A tryptophan on a β-strand marks the site on the target, a CBM2 domain-containing protein from Micromonosporaceae. The site also offers a phenylalanine, aliphatic side chains and loops bearing both charges.

Target: MGAWSVDTPDVRGTYRVVQSFRDGFIGEILIKNTAGSDRAWTVRLDFPAGVGELRNQWLEGQPQPVFTQVDGEFVWRSTVDVRPGSTVSLRFQFGRVNAAPVPSVCTVNDAPCAFP

Starting 72-residue minibinder: SGSSKKKVKIKKKGDRFKLTIEVDGEPQNFIVDPEDDSTEEVAKFILKAFLDDEEAKKIFKKFVEEVKKYLQ

Folding the sequences together gives this model.
């Protein structure tokens, strides 16, 4: 077996809506490291127009990521690597939502998010 | 003593509340809109992210009391 390295992505995200409200929602991207070593991660997230205002974003129980917007996309970059086999939960709260909370872009390290 | 010192402040900011959670001197600010149906659930999710269950319940009760004062 050579170092043939066209690999399935080792860091993966699962998108879900944790809680829906009349005029908002809290979403989650659960980030899992399936590699044998620590991994940094970058999340890109975007929605169709009308999803509303991003009010809050946080990483549960972990050092917070660096958050920016690039060309309209929401981008988070890890500040502490995720250990092998571990997960972290990135949460975000949108308010004044007038559209379904279905992302147009959801990736972790350029791999598309899964949807349960 | 103290490398896990946590402080929580609740301040009215315009028509919204700012919930500040400080862990080891590092503040994180959250905006909570008291007119949303989701206000209590959002505050609960945020507090549980940073505090243990008993601390979160205590601060949540204070938050609910502050919101009720605002809505009177």
């Amino acid at each position: 077996m050579g170092a043939w390295s066209v690999d399935t992505p080792d860091v993966r995200g699962t998108y879900r809506v944790v809680q829906s409200f009349r005029d908002g929602f809290i979403g989650e991207i659960l980030i899992k490291n399936t590699a044998g070593s620590d991994r940094a991660w970058t999340v890109r997230l975007d929605f169709p127009a009308g999803v509303g205002e991003l009010r809050n974003q946080w990483l549960e129980g972990q050092p917070q990521p660096v958050f920016t917007q690039v060309d309209g996309e929401f981008v988070w970059r890890s500040t502490v690597d995720v250990r092998p086999g571990s997960t972290v939960s990135l949460r975000f709260q949108f308010g004044r939502v007038n559209a379904a909370p279905v992302p147009s872009v959801c990736t972790v390290n350029d791999a598309p998010c899964a949807f349960p | 003593s103290g490398s896990s010192k946590k402080k929580v402040k609740i301040k009215k900011k315009g028509d919204r509340f700012k919930l500040t959670i400080e862990v080891d001197g590092e503040p994180q600010n959250f905006i909570v809109d008291p007119e949303d149906d989701s206000t209590e659930e959002v505050a609960k999710f945020i507090l549980k992210a940073f505090l243990d269950d008993e601390e979160a319940k205590k601060i949540f009760k204070k938050f609910v009391e502050e919101v009720k004062k605002y809505l009177q």

Every structure and outcome here is a computed prediction, and none comes from experiment. Substitutions are made in the best binder so far, called the template.

The first design combines D36E and D37E in a binder loop. Asp36 forms a salt bridge with target Arg55 near the like-charged Asp23, while Asp37 grazes target Arg22. The design ranks better and becomes the template. Glu36 keeps the same partners, and Glu37 gains a salt bridge to Arg22 and a backbone hydrogen bond to Asp23. Longer reach may help, though neither substitution is tested alone.

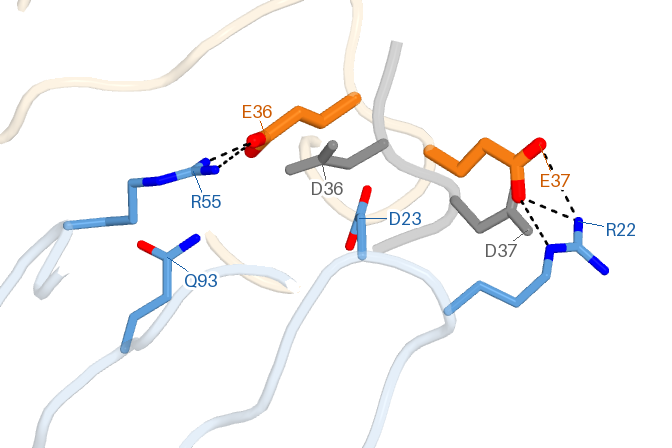
D36E and D37E beside target Arg22, Asp23 and Arg55, with old side chains gray, new ones orange and target residues blue. Throughout, dashed lines are the polar contacts of just the one model drawn; the discussion ignores those that don't recur across predictions.

F45Y and I59A alter the binder's helices. Phe45 lies against target Val18, Gln19 and Ile26, whereas Ile59 has no steady target contact. The calculation strongly favors the pair, and both are kept. Tyr45 preserves the packing and hydrogen-bonds to Gln19, while binder Gln28 gains a bond to the backbone of target Gln62. A hydroxyl-bearing ring plausibly suits this partly polar patch, although I59A may contribute.

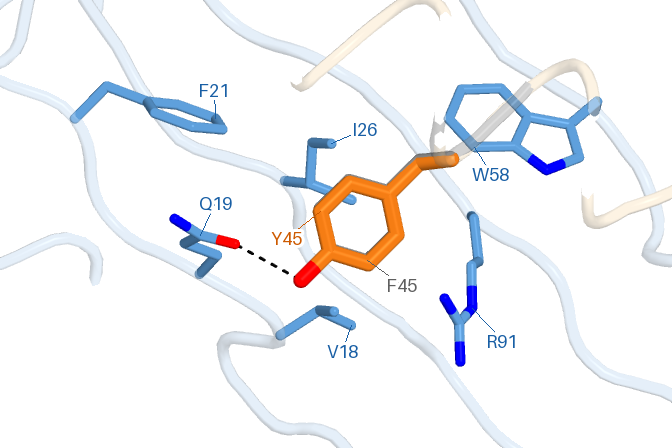
F45Y among target Val18, Gln19 and Ile26.

F30W and E37K replace the strand residue resting on target Asn56 and Trp58 and the glutamate paired with target Arg22. This design ranks far worse. The model cannot place it reliably, so crowding by the indole and repulsion between lysine and arginine remain conjectures.

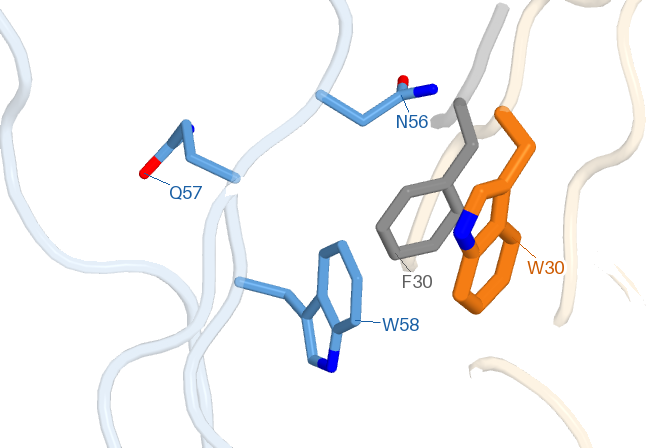
F30W, overlaid on the template's pose, with target Asn56, Gln57 and Trp58.

F30L alone changes that same ring against target Asn56 and Trp58. By the model, binding is far less likely. Leu30 touches both residues, but binder Ala49 and Phe50 lose contact with target Gly61, and Tyr45 moves its hydrogen bond from target Gln19 to Arg91. The flat phenyl ring may seat the wider interface in a way leucine cannot.

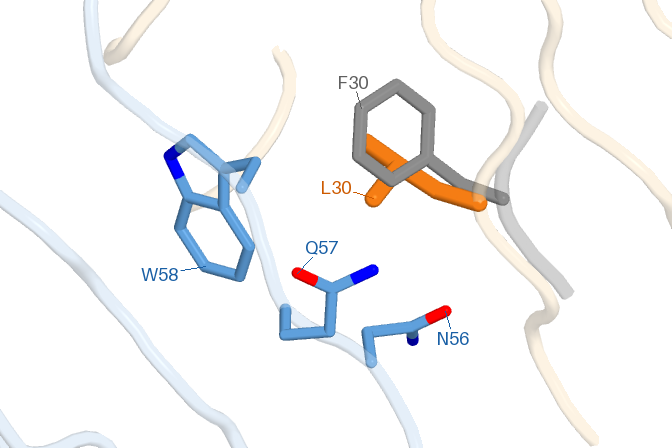
F30L beside target Asn56 and Trp58.

I31F changes the next strand residue, which makes a backbone hydrogen bond to target Asn56. The design ranks better, and Phe31 joins the template. The bond persists and nothing new appears, so the contacts leave the gain unexplained.

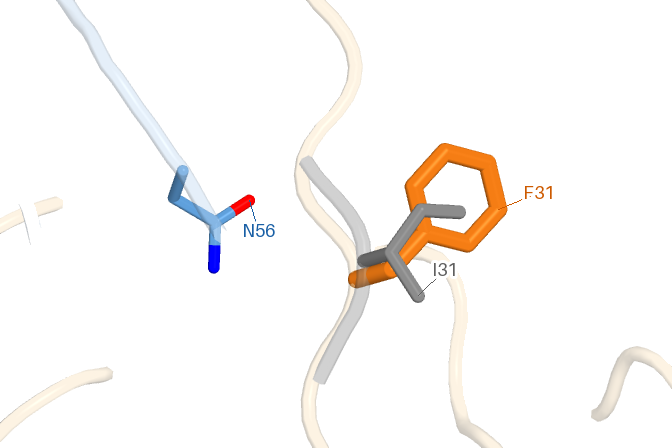
I31F next to target Asn56.

In the binder's first helix, E41W replaces a glutamate that leans on target Phe21. The calculation strongly disfavors it. Trp41 additionally covers target Gln19 and Ile26, but binder Tyr45 loses Gln19, and Gln28 loses its bond to target Gln62. The indole seems to gain its contacts at the tyrosine's expense.

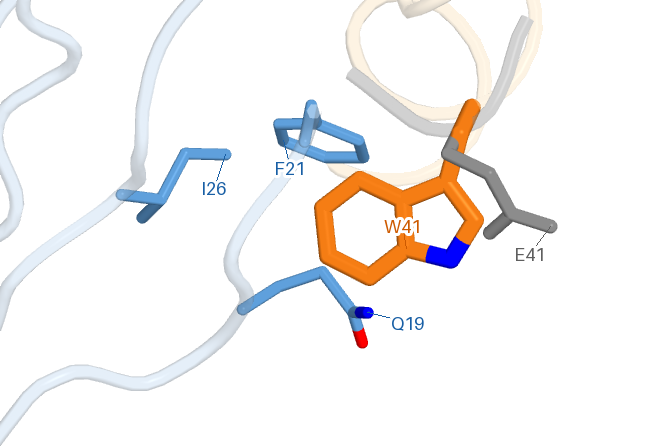
E41W with target Gln19, Phe21 and Ile26.

V32A and E41M change a valine that brushes target Asn56 and the glutamate on target Phe21. The result ranks worse. Ala32 has no steady contact, Met41 stays on Phe21, and binder Val42 and Ile46 gain packing, yet Gln28 again loses its bond to target Gln62. Extra nonpolar contact may not repay that loss, and either substitution could be responsible.

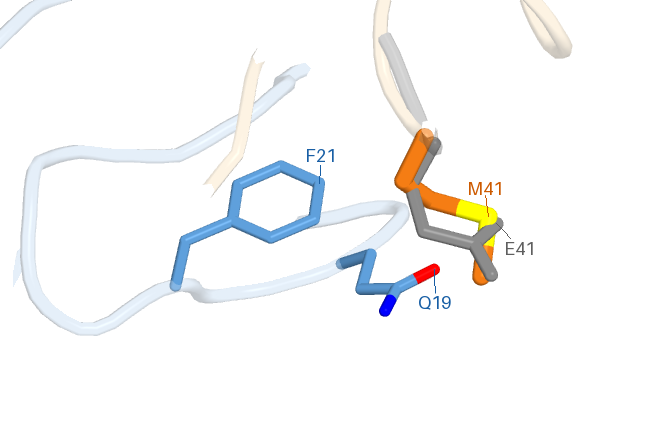
E41M near target Gln19 and Phe21.

E36D and E37D restore the original aspartates where glutamates pair with target Arg55 and Arg22. The model finds this design less likely to bind. Both salt bridges survive, so their presence alone cannot explain the preference for glutamate. Asp36 now presses against target Asp23, perhaps increasing repulsion.

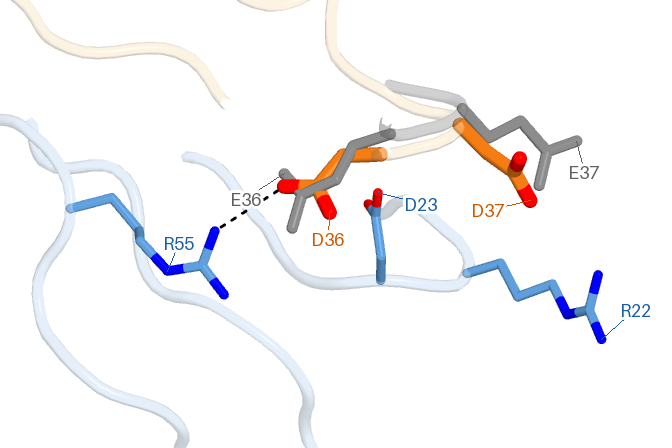
E36D and E37D facing target Arg22, Asp23 and Arg55.

Q28N comes with D52S. Gln28 hydrogen-bonds to target Gln64 and the Gln62 backbone, while Asp52 makes no lasting target contact. The calculation disfavors the pair. Asn28 hardly reaches Gln64 and Ser52 remains uninvolved, suggesting that the shorter amide cannot span the gap.

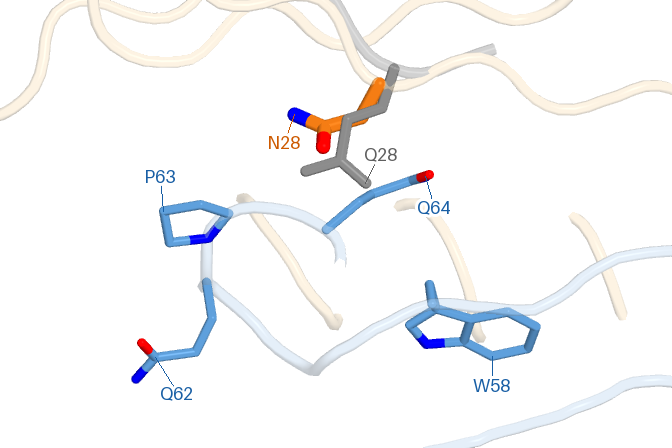
Q28N alongside target Gln62, Pro63 and Gln64.

F30A and E36D alter the ring on target Asn56 and Trp58 and the acid paired with target Arg55. The design ranks far below the template. Ala30 loses Trp58 and only skims Asn56, while Asp36 keeps its salt bridge but touches target Asp23. Lost aromatic packing is a likely cause, consistent with F30L, though E36D may add to it.

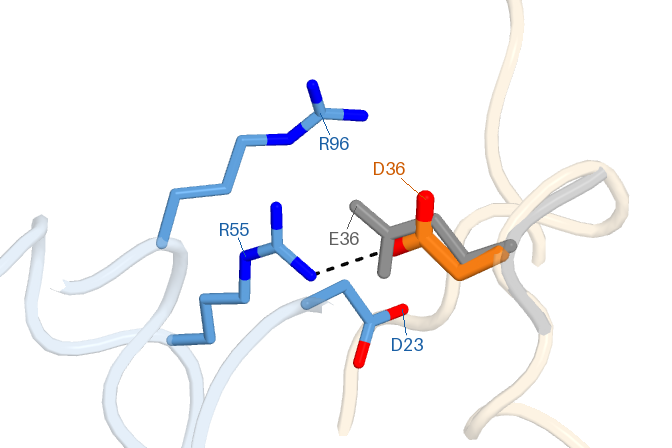
E36D with target Asp23 and Arg55.

A49S adds a hydroxyl to a helix residue that sits against target Glu60 and shares a backbone-to-backbone hydrogen bond with Gly61. Predicted binding becomes far less likely. Ser49 hydrogen-bonds to target Trp58 and Glu60, but the Gly61 bond disappears. A hydroxyl may be costly to strip of water and accommodate where the backbones come so close.

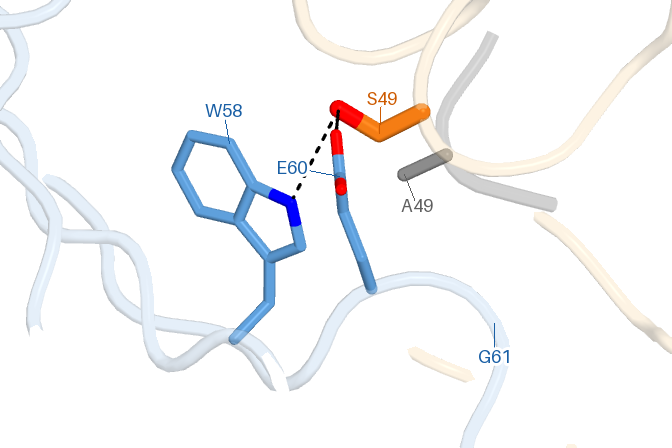
A49S against target Trp58, Glu60 and Gly61.

Y45N and F50W exchange the tyrosine on target Val18, Gln19 and Ile26 and the phenylalanine on target Trp58 and Gly61. Together they rank far worse. Asn45 keeps the Gln19 hydrogen bond but packs against Ile26 alone, while Trp50 retains the old partners. The hydrogen bond probably cannot stand in for the ring, although extra bulk at position 50 may also hurt.

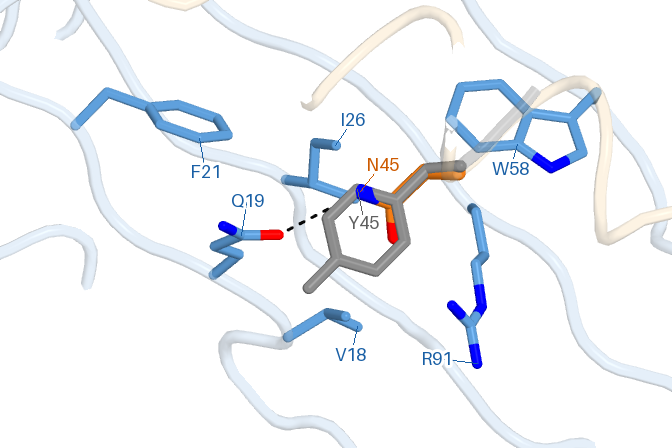
Y45N among target Val18, Gln19 and Ile26.

Q28W and V42S replace the amide bonded to target Gln62 and Gln64 and the valine touching target Phe21 and Gln93. The calculation weighs heavily against them. Trp28 rests on Gln64 without hydrogen bonds, and Ser42 shifts to target Trp58. The salt bridge to target Arg22 and contacts with Gly61 also vanish, suggesting that the whole binder sits differently.

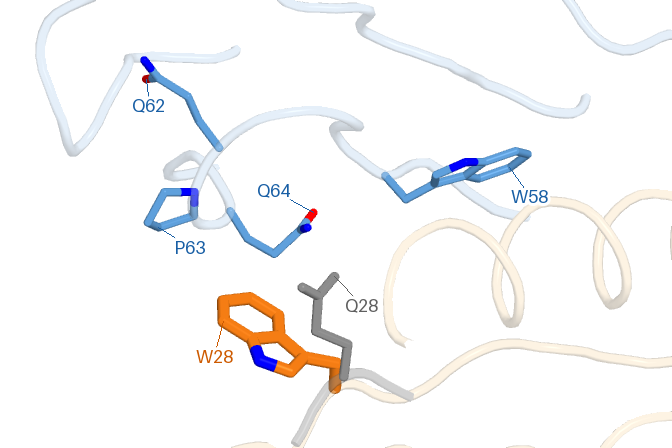
Q28W near target Trp58, Gln62 and Gln64.

F31L and F50L put leucines in place of the residue backbone-bonded to target Asn56 and the ring on target Trp58 and Gly61. This design ranks much worse. Leu31 keeps its bond, but Leu50 loses Trp58 and only grazes target Leu59 and Gly61. The missing ring at position 50 is a plausible cause, though it is not isolated.

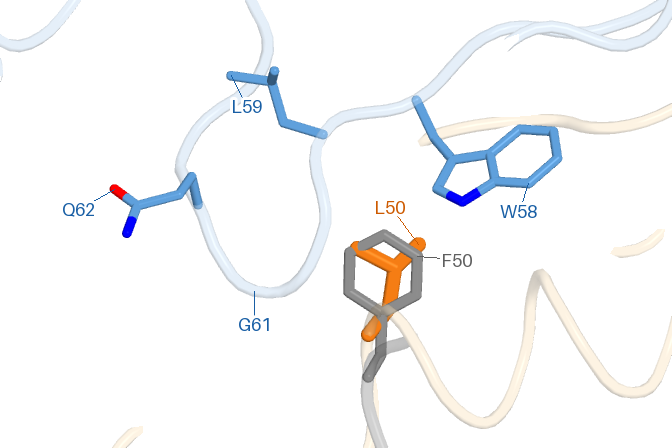
F50L beside target Trp58, Leu59 and Gly61.

E37D and A49S revisit the partner of target Arg22 and the alanine against target Glu60 and Gly61. The combination is strongly disfavored by the calculation. Asp37 loses the salt bridge, and binder Phe50 leaves Gly61. Ser49 again bonds to target Trp58 and Glu60, this time keeping the Gly61 backbone bond, so serine's cost may go beyond breaking that bond.

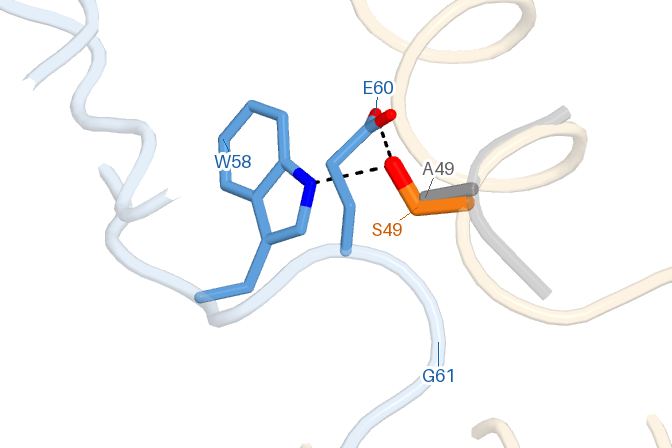
A49S with target Trp58, Glu60 and Gly61.

E36S and E41D shorten the glutamates that meet target Arg55 and Phe21, respectively. The design ranks worse. Asp41 still touches Phe21, while Ser36 trades the salt bridge for a hydrogen bond to target Asp23, and binder Glu37 and Ser38 lose their backbone bonds to that aspartate. A disrupted polar network may explain the decline.

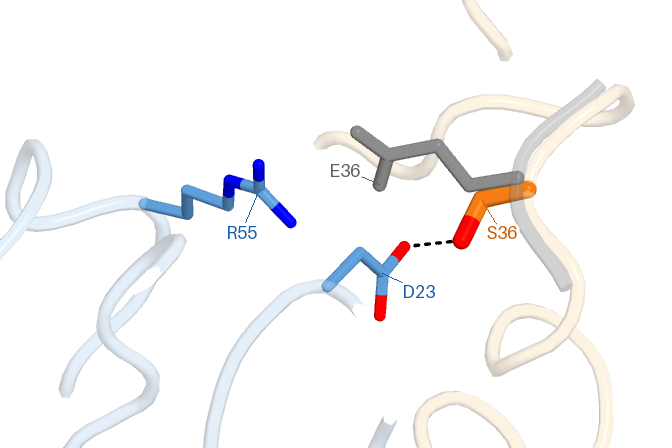
E36S near target Asp23 and Arg55.

The best design overall carries D36E, D37E, F45Y, I59A and I31F. It ranks far better than the start, and its interface is predicted with confidence.

Final binder: SGSSKKKVKIKKKGDRFKLTIEVDGEPQNFFVDPEEESTEEVAKYILKAFLDDEEAKKAFKKFVEEVKKYLQ

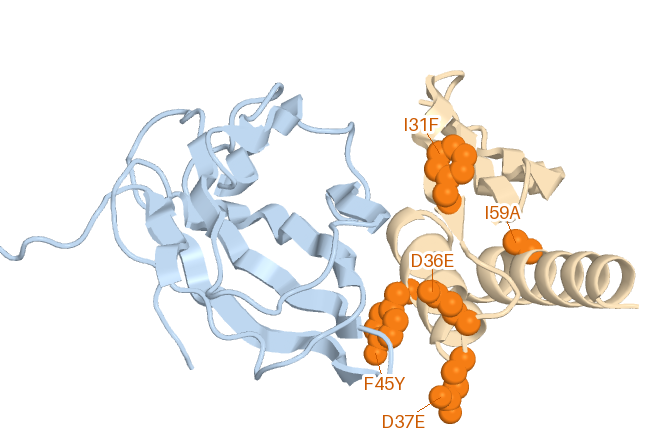
The final complex, with the target pale blue, the binder pale orange and side chains that differ from the start as orange spheres.

The predictions favor a binder that surrounds target Trp58 with Phe30, Ile46 and Phe50, and keeps a small, nonpolar Ala49 against target Glu60 and Gly61. Binder position 45 is best served by tyrosine, which both packs and hydrogen-bonds to target Gln19, while binder Glu41 and Val42 cover target Phe21. Phenylalanine is preferred at binder position 31, for reasons the contacts do not reveal.

Among the binder's polar residues, the model favors length: Gln28 to reach target Gln62 and Gln64, and Glu36 and Glu37 to meet target Arg55 and Arg22. It disfavors designs that remove the interface rings, shorten these polar side chains, or put bulk at position 41 or a hydroxyl at position 49, even when new contacts appear.